Designing a Minibinder for a Bacterial DNA Methyltransferase

How can a small protein grip a surface where prolines and other nonpolar side chains lie beside an acid and exposed backbone? It must cover the nonpolar groups while giving the polar ones partners to replace water. This is the problem posed by a site on a bacterial methylated-DNA--protein-cysteine methyltransferase, a DNA repair protein. All structures and binding effects described here are computed, not measured.

Target sequence: MKSLYTVMPSPLGAVTIQANDQGLLGIWFETCTTKPDDLGERDDQHAVLSQTVTQLEEYFSGLRNEFDLPLAATGTDFQTQVWHALTTIPYGETWSYQDLANAIGNPKAVRAVGLANGKNPISIVVPCHRVIGKSGKLTGYAGGVERKQRLLALEKGSPL

Starting binder, 64 residues: RVNIRGASEIYLAYLQRGEDAHAERLFRVFDRRTRRRLARLMRRLSRSGEFAGLRAEVERLIAQ

In silico complex, binder last:
């Protein structure tokens, strides 16, 4: 399937969005470690890409708490299970890595869920930023710990 | 519920890219009270820092 991409501005820097005919493949800040080298062709008019831009603009403006976008990111069965569980973490809430492991029915897999969380290709919409260490420490985020802090602050009603 | 800082920074970023029409469409969806709050912050942010030099663009946007 042919992949397409667009780029939008955000308060946290430029955001690259990638999709195919099945749905959204990725959302990355400029420095995300999970961003692929080959994004496909730029197409600012593609329906899924433009829907994503609109919903992210609303999210950063405080007008949207939940996303309504088709997701098509691929990964191992375990990664996909973890990423699906992430989408159930409510806006403004956080889970521990243990909570995430429990949610997928594998309470012993705390390190493995942490690794899968860090490999999340769809920033914000799949809310891996909502998972934090038990002590409240922010660990691992593909877009950097500072961006993770700012996303959590936004969701608690603080200015960016 | 509007995040005035978040919205203002998105508009300034679009203006910085020369996408004035897009910024106008986004700005237009807000009521007069919210637009006044956005205008005050965008003017302040256009004086220094990463958005320095966008004052004319901001004033054109606000005048819409």
């Amino acid at each position: 399937m042919k992949s397409l991409y667009t780029v939008m501005p955000s308060p946290l820097g430029a955001v690259t969005i990638q999709a195919n005919d099945q749905g959204l493949l990725g959302i990355w800040f400029e420095t995300c470690t999970t961003k692929p080298d080959d994004l496909g062709e730029r197409d600012d008019q593609h329906a899924v890409l433009s829907q994503t831009v609109t919903q992210l603009e609303e999210y950063f403006s405080g007008l949207r708490n939940e996303f309504d976008l088709p997701l098509a990111a691929t990964g191992t069965d375990f990664q996909t299970q973890v990423w699906h569980a992430l989408t159930t973490i409510p806006y403004g809430e956080t889970w521990s890595y243990q909570d995430l492991a429990n949610a997928i029915g594998n309470p012993k897999a705390v390190r493995a869920v942490g690794l899968a969380n860090g490999k999340n290709p769809i920033s914000i919409v799949v809310p891996c930023h909502r998972v934090i260490g038990k002590s409240g420490k922010l660990t691992g985020y593909a877009g950097g710990v500072e961006r993770k802090q700012r996303l959590l602050a936004l969701e608690k009603g603080s200015p960016l | 519920r509007v995040n005035i800082r978040g919205a203002s920074e998105i508009y300034l970023a679009y203006l910085q890219r020369g996408e004035d029409a897009h910024a106008e469409r986004l700005f237009r969806v807000f009521d007069r009270r919210t637009r006044r709050r956005l205008a005050r912050l965008m003017r302040r942010l256009s004086r220094s820092g990463e958005f320095a030099g966008l004052r004319a663009e901001v004033e054109r946007l606000i005048a819409q």

The binder lays its first helix across the target's Pro9, Pro11, Glu57, Phe60 and Ser61, flanked by its N-terminal loop and second helix. Each variant changes the current lead, initially the starting binder.

The first variant combines Asn3→Gln and Arg5→Leu. Asn3, in the N-terminal loop, hydrogen-bonds to the backbone of the target's Ser61 and Ser158, while Arg5, in the first helix, rests on target Leu160. Affinity is estimated to be far lower than the lead's, and no reliable binding arrangement emerges. The longer amide may misplace a hydrogen bond, though either change could be responsible.

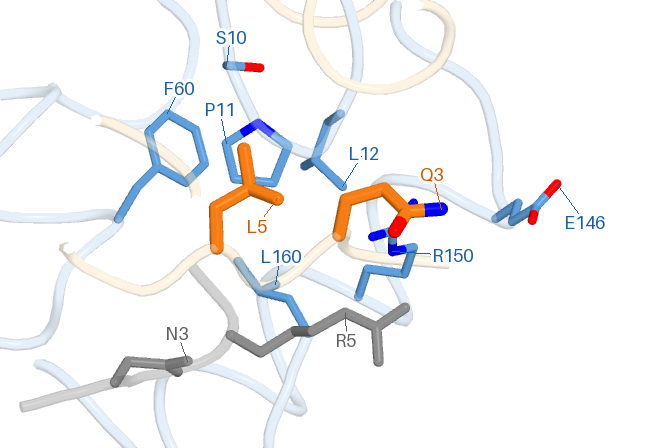
Asn3→Gln and Arg5→Leu overlaid on the earlier pose near Phe60 and Leu160, with old side chains gray, new ones orange and target residues blue. Each close-up shows one of several predicted models, with close polar atoms joined by dashes; a bond that most other predictions lack is treated as absent in the text.

Next come His22→Tyr and Phe30→Trp. His22, in the second helix, hydrogen-bonds to target Glu57, and Phe30, in the following loop, lies against target Leu63. Introducing the pair sharply lowers predicted affinity. The binder's placement becomes uncertain, perhaps because one or both larger rings fit poorly.

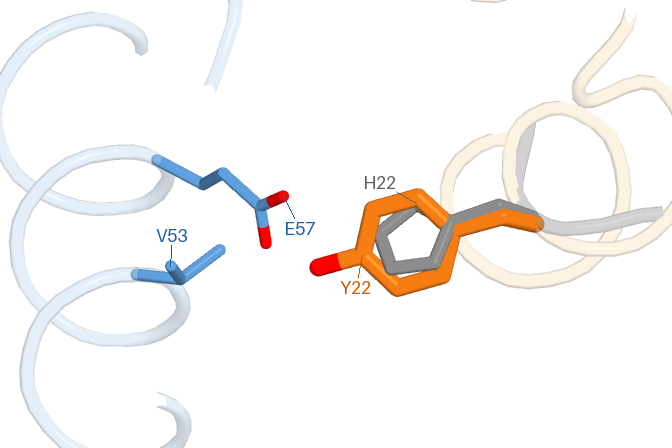
His22→Tyr overlaid on the earlier pose beside target Val53 and Glu57.

Val29→Lys and Leu41→Ala alter second- and third-helix residues that make no lasting target contact. In this variant, the modelled interaction is strengthened, and it becomes the current lead. Neither new residue holds the target, so the contacts do not explain the gain.

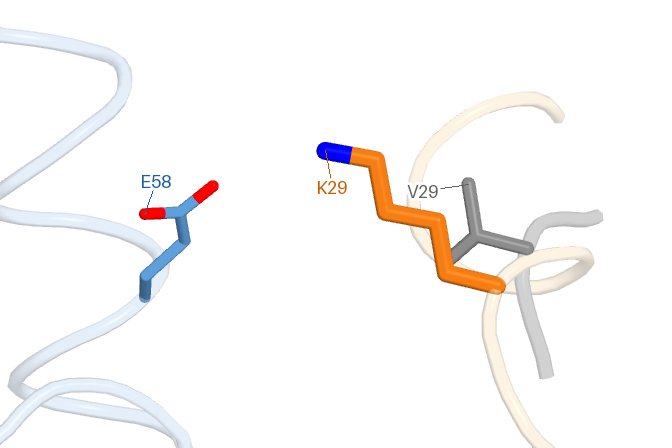
Val29→Lys near target Glu58.

Arg1→Gln replaces a terminal residue that grazes target Ser61 and Gly62, while Lys29→Tyr revisits a position without steady contact. Together they likely make a much looser binder, with no dependable pose. Both remove positive charge, which might matter near the target's Glu57 and Glu58.

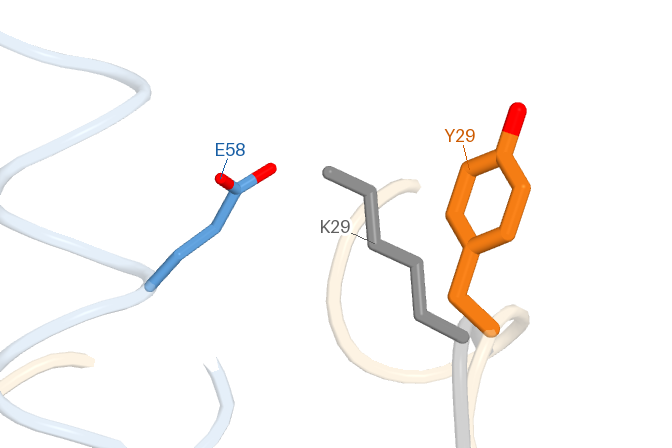
Lys29→Tyr overlaid on the earlier pose near target Glu58.

In the first helix, Glu9→Ala is paired with Tyr11→Glu. Glu9 only brushes target Pro11, and Tyr11 has no regular partner. Estimated affinity falls far below the lead's. No convincing complex forms, and such sparse contacts leave the cause unclear.

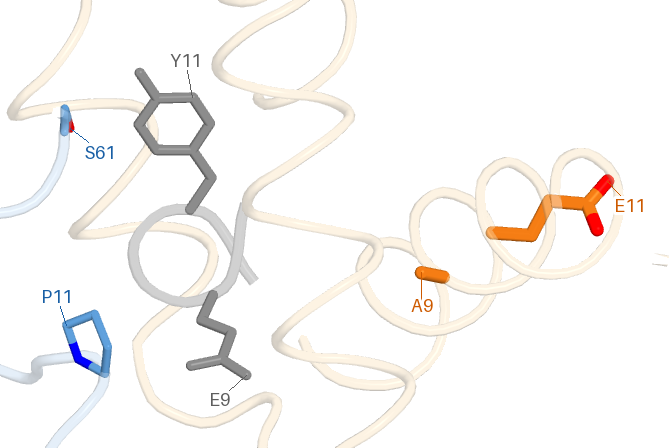
Glu9→Ala and Tyr11→Glu overlaid on the earlier pose near target Pro11 and Ser61.

Ala13→Gly removes a first-helix methyl group that sits against target Pro9. The change greatly lowers predicted affinity, leaving the pose unresolved. Glycine offers less surface and makes helices more flexible, costs that this lead apparently cannot absorb.

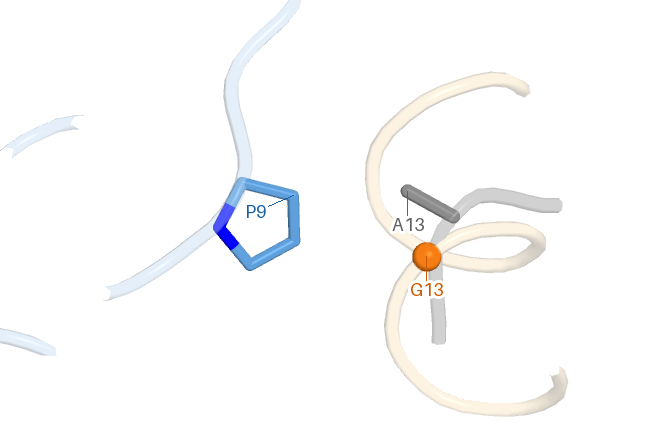
Ala13→Gly beside target Pro9.

Phe30→Leu exchanges the ring lying on target Leu63 for a branched side chain. The computed interaction is severely weakened, and the binder finds no clear position. Since leucine is also hydrophobic, the ring's shape or reach probably matters.

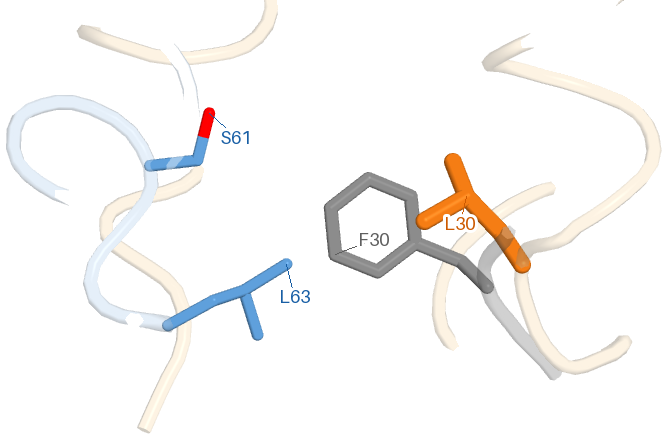
Phe30→Leu overlaid on the earlier pose beside target Ser61 and Leu63.

Gly6→Phe and Arg17→Met lie toward opposite ends of the first helix. Gly6 skims target Pro11, Phe60 and Leu160, while Arg17 rests on target Pro9 near the like-charged target Arg42. The pair likely makes a looser binder, with no trustworthy pose. Crowding at position 6 is plausible, but the two effects cannot be separated.

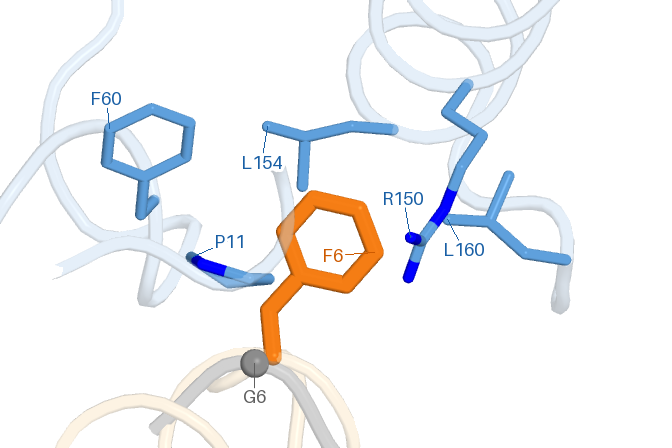
Gly6→Phe among target Pro11, Phe60 and Leu160.

Tyr11→Ile and Glu24→Ala change first- and second-helix residues without persistent target contacts. This variant's affinity is estimated to be far higher, and it becomes the lead. The replacements also stay clear of the target, so any benefit is presumably indirect, perhaps through the binder's fold or its reduced negative charge.

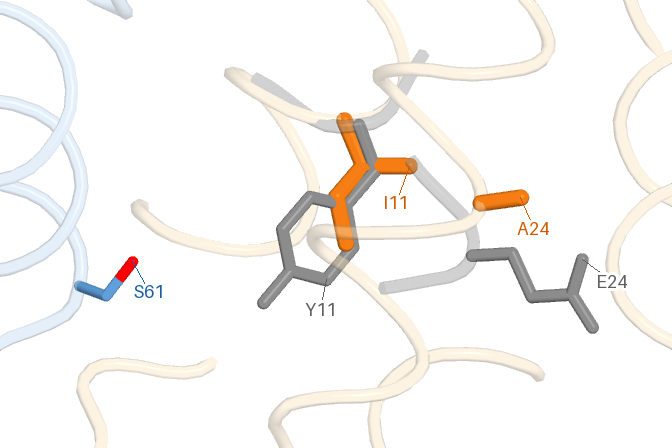
Tyr11→Ile and Glu24→Ala, with target Ser61.

Ala13→Thr puts a branched, polar side chain where alanine meets target Pro9. Introducing it lowers predicted affinity substantially. Threonine still touches Pro9, but binder Asn3 loses its hydrogen bond to target Ser158, and binder Glu9 leaves target Pro11. The added bulk may displace the helix.

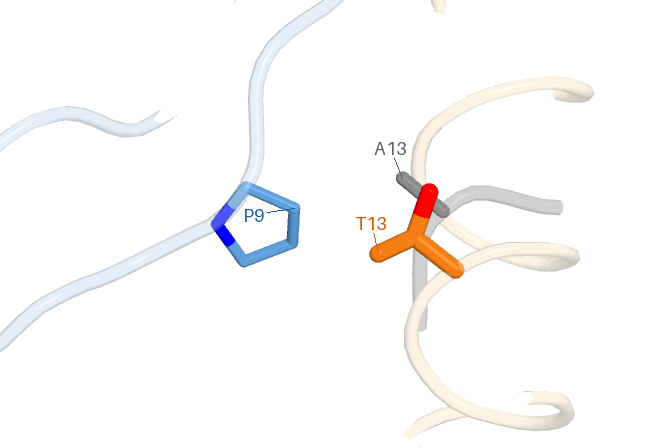
Ala13→Thr against target Pro9.

Asn3→Ser shortens the residue bonded to target Ser61 and Ser158, while Tyr14→Val removes a first-helix ring that covers target Pro9 and hydrogen-bonds to target Glu57. The modelled interaction is greatly weakened, with no settled arrangement. Serine has less reach and valine lacks a hydroxyl, so either could cost a polar anchor.

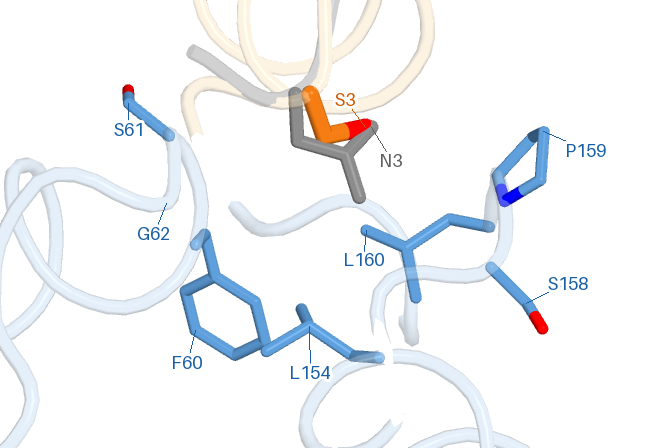
Asn3→Ser overlaid on the earlier pose near target Ser61 and Ser158.

Arg17→Trp replaces the residue that lies on target Pro9 and hydrogen-bonds to the backbone of target Val7, close to target Arg42. It likely makes a tighter binder and is carried forward. Tryptophan spreads over the target's Val7, Met8, Pro9 and Ala14. Elsewhere, binder Val2, Asn3 and Ile10 pick up target Leu63, Leu154 and Ser10, respectively, although Ile10 leaves target Glu57. Broader nonpolar coverage and relief from charge repulsion probably outweigh the lost hydrogen bond.

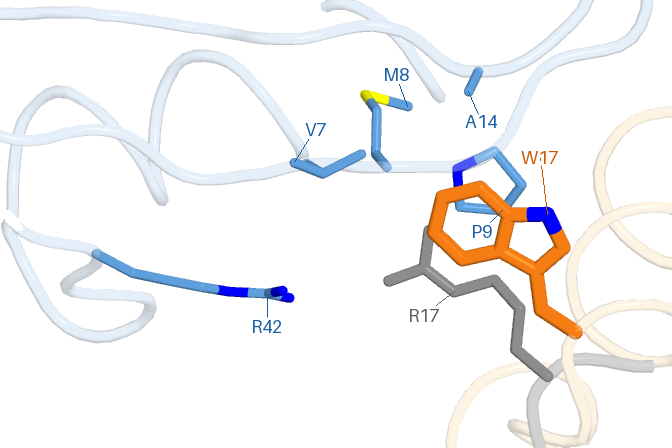
Arg17→Trp with target Val7, Met8, Pro9, Ala14 and Arg42.

Arg1→Ser accompanies Ile10→Lys. Arg1 lightly touches the target's Ser61, Gly62 and Leu63, and Ile10, in the first helix, sits on target Ser10 and Pro11. Affinity is estimated to be much lower than the lead's, and the pose is indeterminate. Burying a charge against proline could be costly, although the loss of Arg1 may contribute.

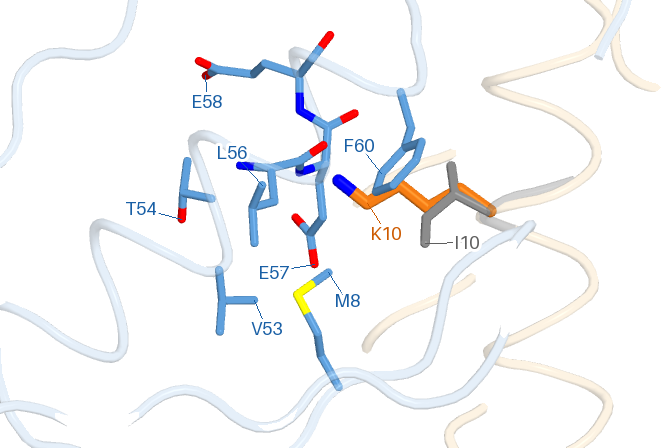
Ile10→Lys overlaid on the earlier pose near target Met8, Glu57 and Phe60.

Ala13→Met lengthens a side chain now touching target Pro9 and Ser10. The change markedly lowers predicted affinity. Methionine keeps both contacts, but binder Ile10 trades target Ser10 for Glu57 and Phe60, and binder Asn3 trades target Leu154 for Ser61. These shifts alone do not explain the loss, though, as with threonine, room may be limited.

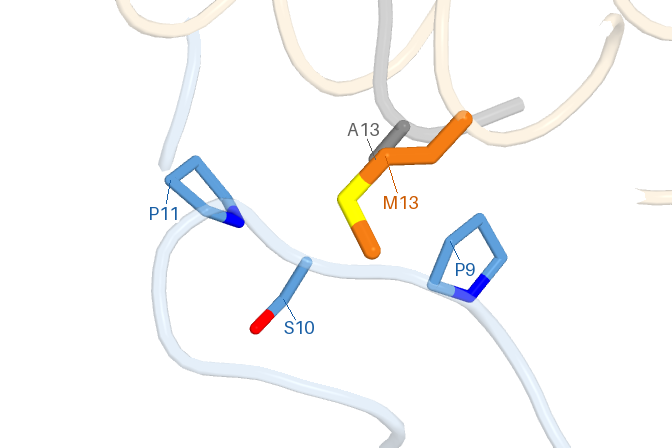
Ala13→Met beside target Pro9, Ser10 and Pro11.

Phe30→Tyr adds a hydroxyl to the ring resting on target Ser61 and Leu63. The computed interaction is essentially preserved, and the lead keeps phenylalanine. Tyrosine retains the Leu63 contact and hydrogen-bonds to Ser61, a bond that may merely repay the cost of shedding water.

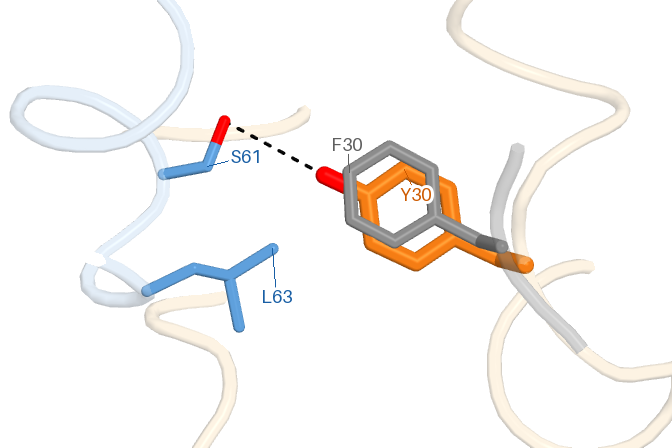
Phe30→Tyr beside target Ser61 and Leu63.

Gly6→Asp places an acid where the helix passes close to target Pro11, Phe60, Ser61 and Leu160. It likely makes a far looser binder, without a credible pose. A carboxylate would probably be both cramped and poorly solvated in this largely nonpolar space.

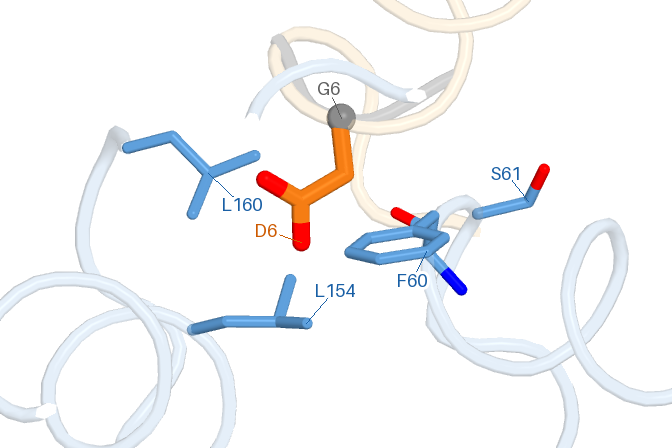
Gly6→Asp overlaid on the earlier pose near target Phe60, Ser61 and Leu160.

Val2→Ser makes polar a loop residue that leans on target Leu63. Estimated affinity is far below the lead's. Serine only grazes the target, and binder Asn3 loses target Leu154, although binder Ile10 and His22 gain contact with target Glu57. Valine's nonpolar bulk may help seat the loop.

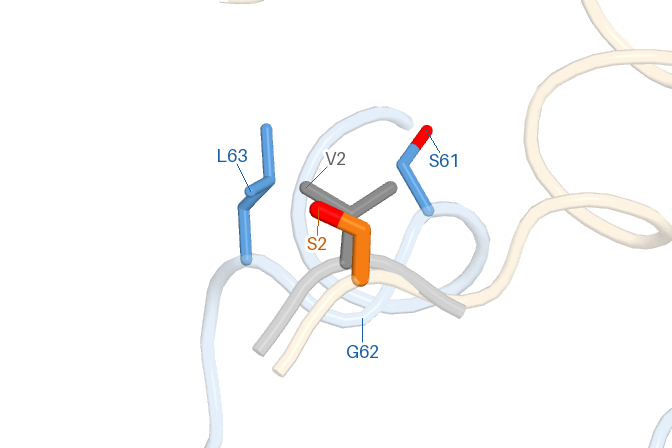
Val2→Ser near target Ser61, Gly62 and Leu63.

Ala7→Trp and Ile10→Gly redistribute bulk along the first helix, where Ala7 meets target Ser61 and Ile10 covers target Ser10 and Pro11. Introducing both steeply lowers predicted affinity, and no reliable complex results. Tryptophan may crowd the surface, glycine may leave a cavity, or both.

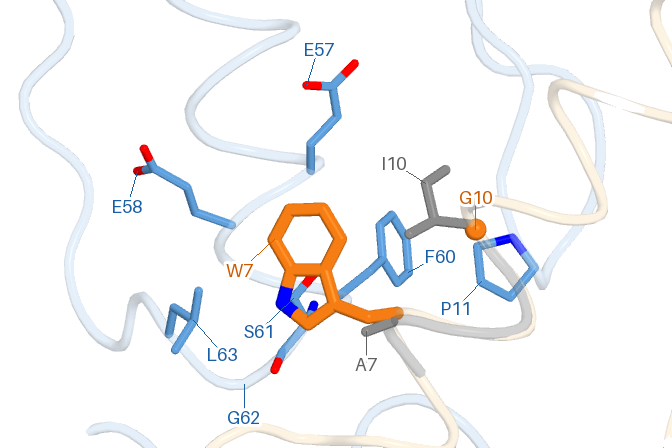
Ala7→Trp and Ile10→Gly overlaid on the earlier pose near target Pro11, Glu57 and Ser61.

Ala13→Gly now removes the methyl touching target Pro9 and Ser10 in a lead containing Ile11, Ala24 and Trp17. The modelled interaction is strengthened, and this variant becomes the lead. Glycine only skims Pro9, while binder Asn3, Arg5 and Ile10 gain target Ser61, Leu160 and Glu57, respectively. Asn3 leaves target Leu154, Ile10 leaves target Ser10, and binder Glu9 loses a salt bridge to target Arg150. Because the same change was strongly unfavorable earlier, its value evidently depends on context. Perhaps Trp17 now covers Pro9 well enough to make the methyl dispensable.

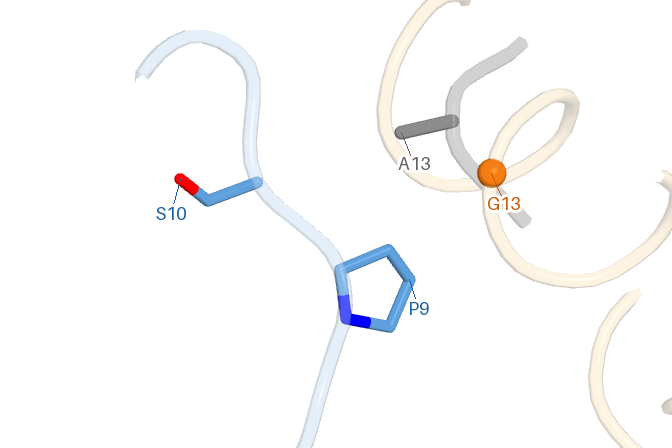
Ala13→Gly beside target Pro9 and Ser10.

This last variant is the best overall, carrying Tyr11→Ile, Ala13→Gly, Arg17→Trp, Glu24→Ala, Val29→Lys and Leu41→Ala. It is predicted to bind far better than the starting binder, with a confidently modelled interface.

Final binder: RVNIRGASEIILGYLQWGEDAHAARLFRKFDRRTRRRLARAMRRLSRSGEFAGLRAEVERLIAQ

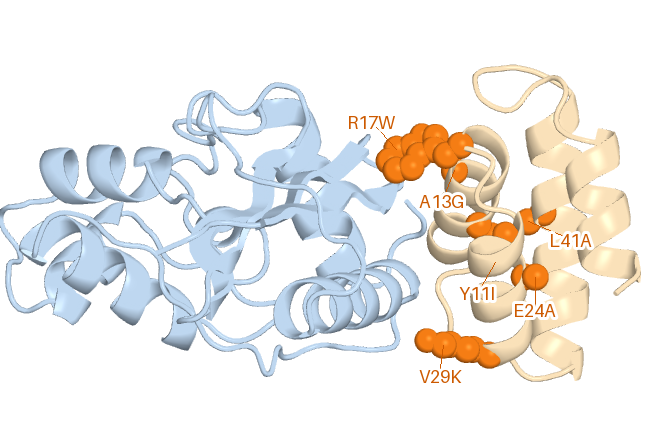
The final complex, with the target pale blue, the binder pale orange and side chains that differ from the start as orange spheres.

For this target, the predictions favor a broad aromatic at binder position 17 over the target's Val7, Met8, Pro9 and Ala14, a phenylalanine or tyrosine at 30 near target Ser61 and Leu63, and a nonpolar residue at 2. The favored design also keeps Ile10 on target Pro11 and Phe60, Asn3 bonded to the target backbone at Ser61 and Ser158, and Tyr14 and His22 bonded to target Glu57, although these four were changed only in pairs.

The predictions also favor small residues where the first helix runs close to the target: glycine at 6, probably alanine at 7, and alanine or glycine at 13, depending on the surrounding sequence. They argue against an acid at 6, added bulk at 13, serine at 2 and leucine at 30. Positions 11, 24, 29 and 41 deserve attention as well, since paired changes there improve predicted binding without steadily touching the target.